Scientist: How does a small protein hold on to the exposed edge of a β-strand? The backbone there offers hydrogen bonds that water can also make, and the side chains around it are a mix of greasy, polar and charged. That is the problem at this site on uracil phosphoribosyltransferase from Halymeniaceae.

The target sequence is: MQLNIYIVSHPIIQQLSSQIMNPTLVSQNMYNESYRKLGLLMIYEVMRKWMYIQNIYIKQIDHIQTFCTLKQKESYMILTDLVDSYNFITDALNLIPGVELNHINFRQKLDKMNNCTINMNNKKQQKIIIVNLHINNDILINFLDYLTKEKHVKINQIKIICITCKHQILEKIGNKYPDLNIYTTKIL

The starting minibinder, 67 residues long, is: GTTLIRLYIIDWDGDEIRFDITAIKHKKKGSDDEDDYDYDFIVPPPKRPPTKNDKRILQEFMDARNN

Predicted structure:
Amino acid sequence: MQLNIYIVSHPIIQQLSSQIMNPTLVSQNMYNESYRKLGLLMIYEVMRKWMYIQNIYIKQIDHIQTFCTLKQKESYMILTDLVDSYNFITDALNLIPGVELNHINFRQKLDKMNNCTINMNNKKQQKIIIVNLHINNDILINFLDYLTKEKHVKINQIKIICITCKHQILEKIGNKYPDLNIYTTKIL
Amino acid sequence: GTTLIRLYIIDWDGDEIRFDITAIKHKKKGSDDEDDYDYDFIVPPPKRPPTKNDKRILQEFMDARNN
């Protein structure tokens, strides 16, 4: 059994996470702003190792201009329950050009998940971010079972982003999915 | 049971430190609750020296599992 857990320790991220975990200590506006900012920063850190740049060379009369852009052949997908995570991912969607967003109702039974519109384009290099703000039950594990069994997704295509996660659930994930990478701010 | 944990701590400039932790699960002494567990941790030194913040986070991780 093996767990790959990434704790994002930047002081700003830790402060934002603390505000979300202590909502009675902050105003409603500050709470909502903390979610948006935390989501943006967490996506930024997760994408650090996945993003490629490429240079486009534009010939001018007397020199060559270089323009840096993201490599368009990479395919990115975010899977999340938008009821819970809308505020968290709103700004982050602008960071990833061409990202595909799929709403998953984690509270539904697995048979309804089989009717999900997740399109797996047979690209071995498709990269999937699952956002589940608080991992405190078996729902994520059931969704990972669906993705691997029914949609044939490999674990190396997936990164998990959460704010908090319970160690008991992490143990269950590690038993079944030992190579899964999980990014969090705090383990409970 | 035995769990192998790769705990990465990402600092503000994107540097990572990795701890290769062995967590050994055992029942708490004197507990009647069959689900009441403690962990013993084996943490070999990482490849580079941990900062004070790295050590604090590692300790919080280990403490959280032993409630």

Colleague: Every structure and outcome here is computed, so better and worse reflect predictions about the interface, not measured affinities. In the starting model, the binder's first strand pairs with the target's N-terminal strand, while its helix rests against target Ile7, His167 and Ile187. Each mutant is compared with the working design, meaning the best so far.

Scientist: What does p.Leu7Ala do in the binder's first strand?

Colleague: It is predicted to bind worse. Binder Leu7 lies against target Ile5 and Ile7, and alanine's methyl group would probably leave that hydrophobic patch poorly covered. The mutant cannot be placed reliably on the target, so its contacts are unknown. Leucine stays.

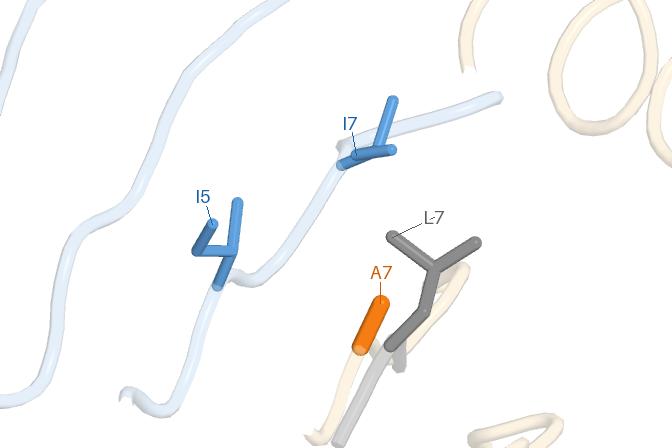
Binder p.Leu7Ala beside target Ile5 and Ile7, with the old side chain gray, the new one orange and target residues blue. Here and below, any dashes link polar atoms that lie close in one sampled model; the description keeps to bonds found in a majority of the models.

Scientist: And p.Lys25Glu, in the second strand?

Colleague: Predicted binding is about the same. Binder Lys25 forms a salt bridge with target Glu171, whereas glutamate finds no lasting partner. That a charge reversal is tolerated suggests the bridge contributes little, perhaps because water solvates these charges about as well. The working design keeps lysine.

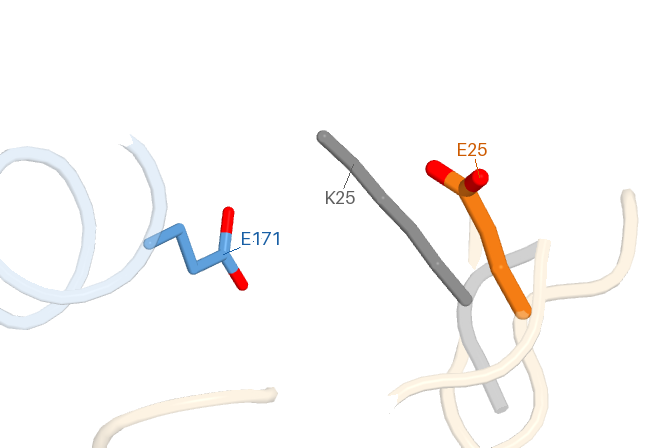
Binder p.Lys25Glu with target Glu171.

Scientist: What about the loop substitution p.Asp13Tyr?

Colleague: This mutant is predicted to bind better and becomes the working design. A small acid gives way to a neutral aromatic residue, but both only graze target Arg48, so the contacts do not explain the gain.

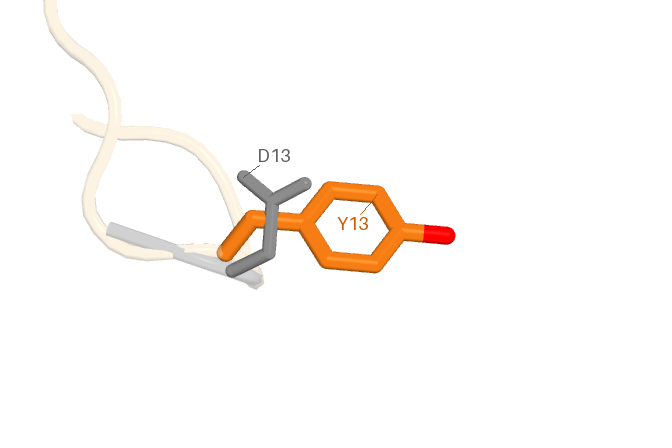
Binder p.Asp13Tyr, with no target residue near enough to be drawn.

Scientist: How does p.Leu4Glu fare, early in the first strand?

Colleague: The prediction hardly moves. Binder Leu4 makes a backbone hydrogen bond with target Met1, while glutamate just brushes target Met1, Gln2 and Leu3. A salt bridge between binder Arg65 and target Glu171 also disappears. Neither interaction seems essential, and the substitution is not kept.

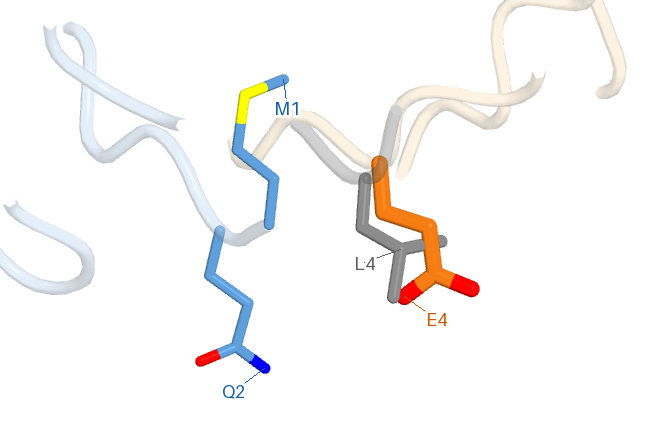
Binder p.Leu4Glu with target Met1 and Gln2.

Scientist: And p.Leu4Pro at the same position?

Colleague: It is predicted to bind about equally well, so leucine remains. The backbone bond to target Met1 gives way to packing against target Gln2. Elsewhere, binder Ile57 reaches target Ser9, and binder Phe61 gains packing and a backbone hydrogen bond with target His167. Proline often disrupts strands, but this end may be loose enough to accommodate it.

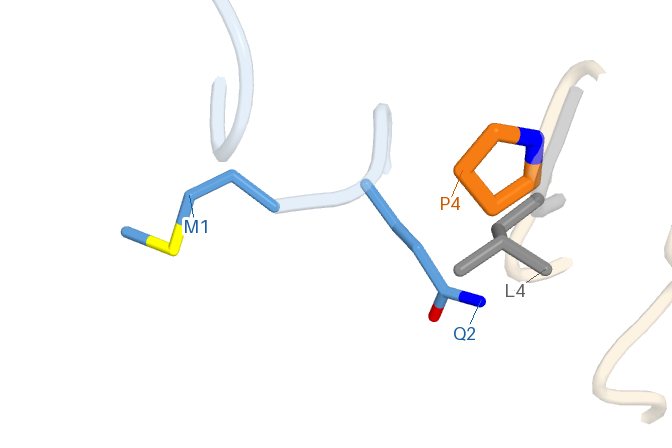
Binder p.Leu4Pro with target Met1 and Gln2.

Scientist: In the binder's helix, what comes of p.Ile57Val?

Colleague: There is no clear change in predicted binding. Valine is one carbon smaller but still touches target Ile7 as isoleucine does, which probably preserves what matters. Binder Asn53 gains a hydrogen bond to target Ser9, and binder Ala64 meets target Leu188, without evident net benefit. Isoleucine is retained.

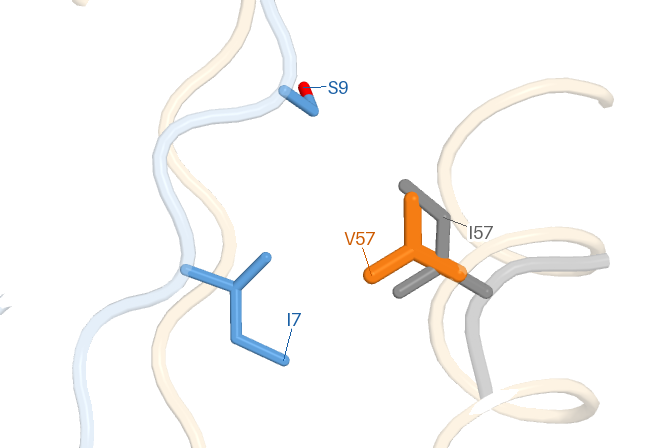
Binder p.Ile57Val with target Ile7 and Ser9.

Scientist: What happens with p.Asp11Leu, at the far end of the first strand?

Colleague: That one is predicted to bind worse and is dropped. Binder Asp11 skims target Ser9, and leucine makes only glancing contact with target Ser9, His10 and Pro11. Binder Ile57 even gains packing against target Ser9, so the contacts offer no clear reason for the decline.

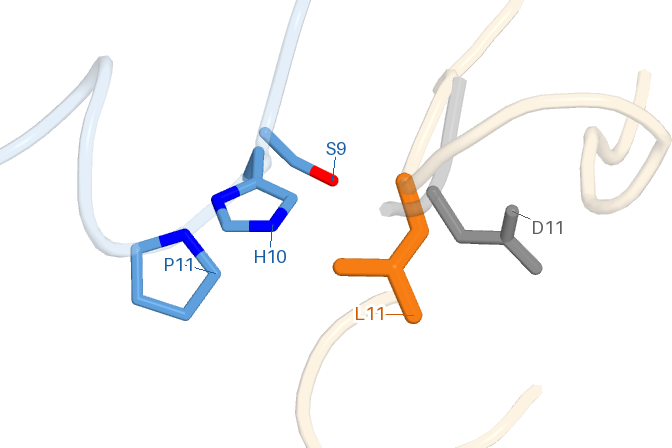
Binder p.Asp11Leu with target Ser9, His10 and Pro11.

Scientist: And p.Arg65Phe, near the end of the helix?

Colleague: It is predicted to bind far better, and it is carried forward. Binder Arg65 leans on target His167 and pairs with target Glu171; phenylalanine keeps the histidine contact and gives up the salt bridge. A rigid aromatic ring may suit this surface better than a flexible, charged chain. Packing also appears between binder Leu4, Tyr39 and Ile57 and target Gln2, Glu171 and Ser9, respectively, so the whole interface may be settling more closely.

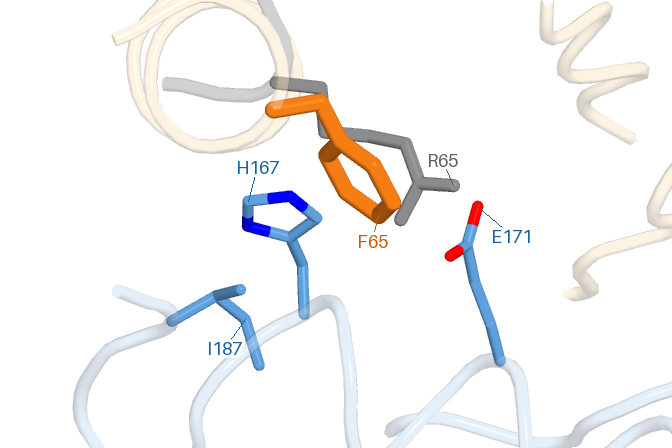
Binder p.Arg65Phe with target His167, Glu171 and Ile187.

Scientist: Back in the first strand, what does p.Ile5Tyr do?

Colleague: The tyrosine mutant is predicted to bind better and takes over as the working design. Before the substitution, binder Ile5 contacts target Ile5; the tyrosine spans both target Leu3 and Ile5. Its broader ring plausibly covers more hydrophobic surface beside the paired backbones. The gain comes even though binder Tyr39 loses its packing against target Glu171.

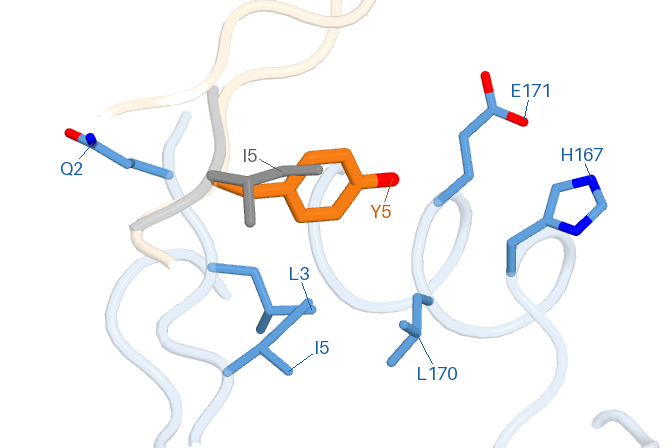
Binder p.Ile5Tyr with target Gln2, Leu3, Ile5, His167, Leu170 and Glu171.

Scientist: How about p.Tyr39Leu, in the third strand?

Colleague: With leucine, the design is predicted to bind worse. Binder Tyr39 sits against target His167, while leucine holds no consistent contact with the target. The shorter, branched side chain probably cannot reach the surface that the ring does, so tyrosine stays.

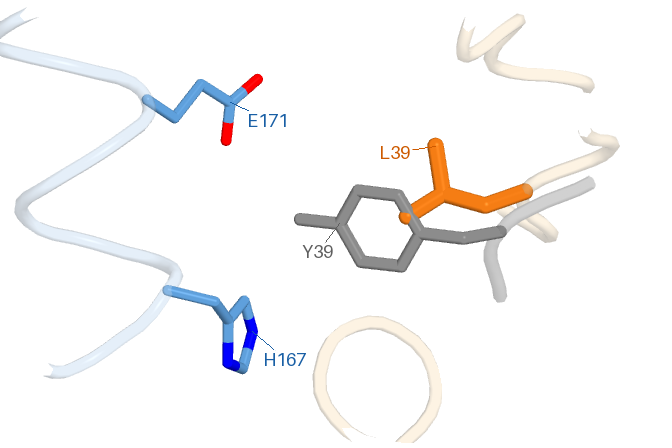
Binder p.Tyr39Leu with target His167 and Glu171.

Scientist: What is the outcome for p.Ile57Leu in the helix?

Colleague: Predicted binding is level with the working design, which stays as it is. Both isomers nestle against target Ile7 and Ser9, although binder Arg6 loses its hydrogen bond to target Gln2. Together with the valine result, this suggests that the exact shape of the aliphatic side chain matters little here.

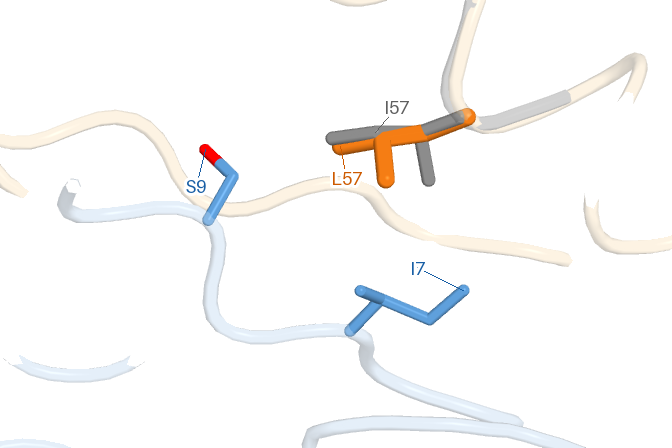
Binder p.Ile57Leu with target Ile7 and Ser9.

Scientist: And p.Ile9Asn, in the first strand?

Colleague: It is predicted to bind far worse and is set aside. Binder Ile9 has only marginal contact with target Ile7 and Ser9, and the mutant yields no trustworthy bound arrangement, so direct contacts do not account for so large a loss. Isoleucine favors β-strands and hydrophobic packing much more than asparagine does, so it may help hold the binder's strand in shape.

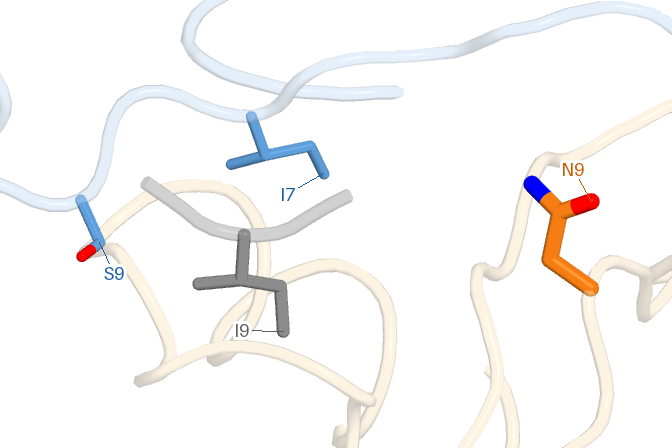
Binder p.Ile9Asn laid onto the working design's pose, with target Ile7 and Ser9.

Scientist: What does p.Arg6Asn do on that strand?

Colleague: It leaves predicted binding essentially unchanged. Like arginine, asparagine packs and hydrogen-bonds with target Gln2 and Asn4, and its backbone pairs with target Leu3 and Ile5. The salt bridge to target Asp179 goes, while binder Trp12 picks up target Ile12. The preserved contacts seem to matter more than the charge. Arginine remains.

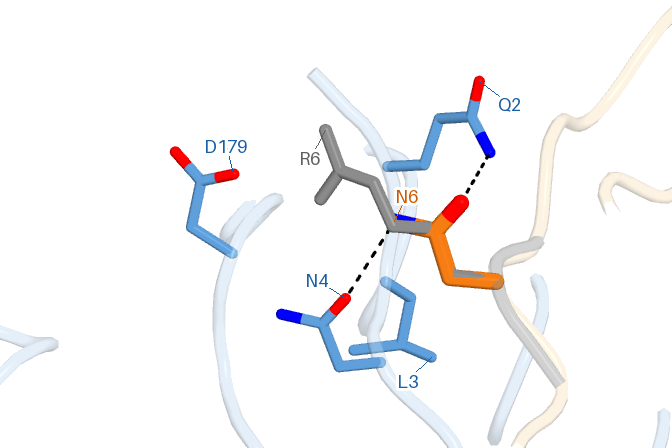
Binder p.Arg6Asn with target Gln2, Leu3, Asn4 and Asp179.

Scientist: How does p.Leu4Pro behave now that the binder carries Tyr5 and Phe65?

Colleague: Again it is predicted to bind about as well, and it is not adopted. Here binder Leu4 touches target Gln2 and makes a backbone hydrogen bond with target Leu3. Proline keeps only the former contact, and binder Arg6 loses its hydrogen bond to target Gln2. Pairing at this end still looks dispensable.

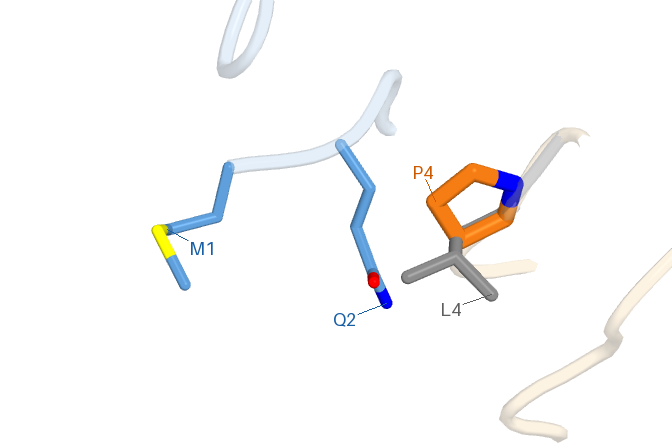
Binder p.Leu4Pro in the newer background, with target Met1 and Gln2.

Scientist: And p.Tyr8Pro, further along the strand?

Colleague: This mutant is predicted to bind far worse, so tyrosine is kept. Binder Tyr8 lies against target Asn4 and Tyr6, and its backbone hydrogen-bonds with target Ile5 and Ile7. Proline touches target Ile5 and Tyr6, but the backbone bonds vanish. It has no amide hydrogen to donate and its ring constrains the chain, which probably breaks the pairing at its center.

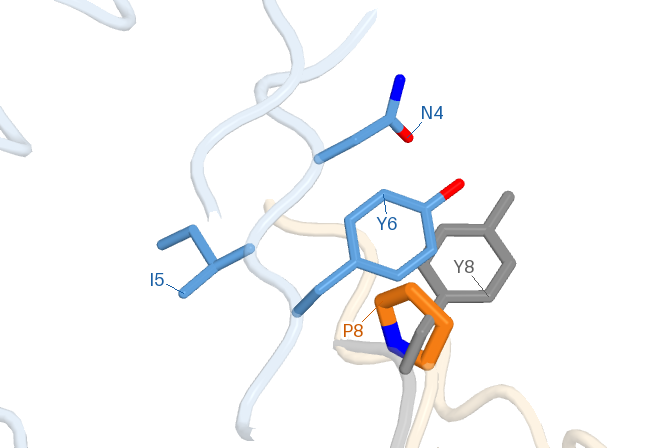
Binder p.Tyr8Pro with target Asn4, Ile5 and Tyr6.

Scientist: What about p.Leu4Lys?

Colleague: Predicted binding is much the same, and the working design stands. Lysine retains leucine's contact with target Gln2 but loses the backbone bond to target Leu3, while binder Trp12 gains contact with target Ile12. With an acid, a base and proline all tolerated, this position appears peripheral.

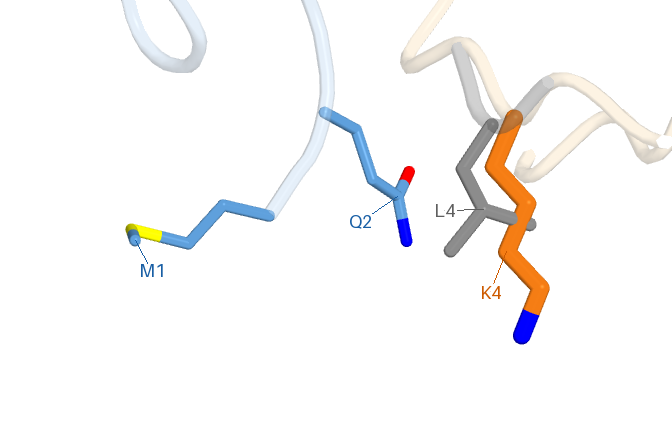
Binder p.Leu4Lys with target Met1 and Gln2.

Scientist: Which design comes out best overall?

Colleague: The one carrying p.Ile5Tyr+p.Asp13Tyr+p.Arg65Phe. It is predicted to bind far better than the start, and its interface is modelled with confidence.

Its sequence is: GTTLYRLYIIDWYGDEIRFDITAIKHKKKGSDDEDDYDYDFIVPPPKRPPTKNDKRILQEFMDAFNN

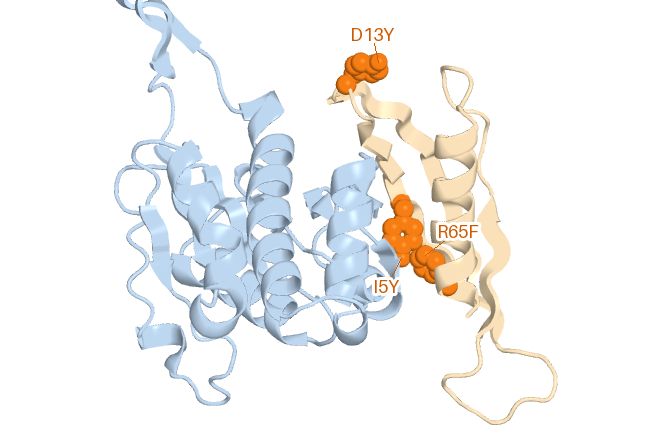
The whole final complex, with the target pale blue, the binder pale orange and the side chains that differ from the start as orange spheres.

Scientist: So what does this target want from a binder?

Colleague: The predictions favor an unbroken strand whose backbone, at binder Arg6, Tyr8 and Ile10, pairs with the target from Leu3 to Ser9. Alongside it they favor hydrophobic cover for target Leu3, Ile5 and Ile7: tyrosine at binder position 5, leucine at 7, and isoleucine, leucine or valine at 57. Around target His167 they prefer aromatic rings at binder positions 39 and 65. Binder Trp12, Phe61 and Ala64 add packing in the model, though no mutant tests them. Binder Ile9, Asp11 and Tyr13 are also preferred to the alternatives tried, for reasons their contacts leave open.

Binder position 4 is permissive, and the salt bridges from positions 6, 25 and 65 appear expendable. What the predictions advise against in the binder is proline in the middle of the paired strand, asparagine at 9, leucine at 11, and smaller side chains at 7 or 39.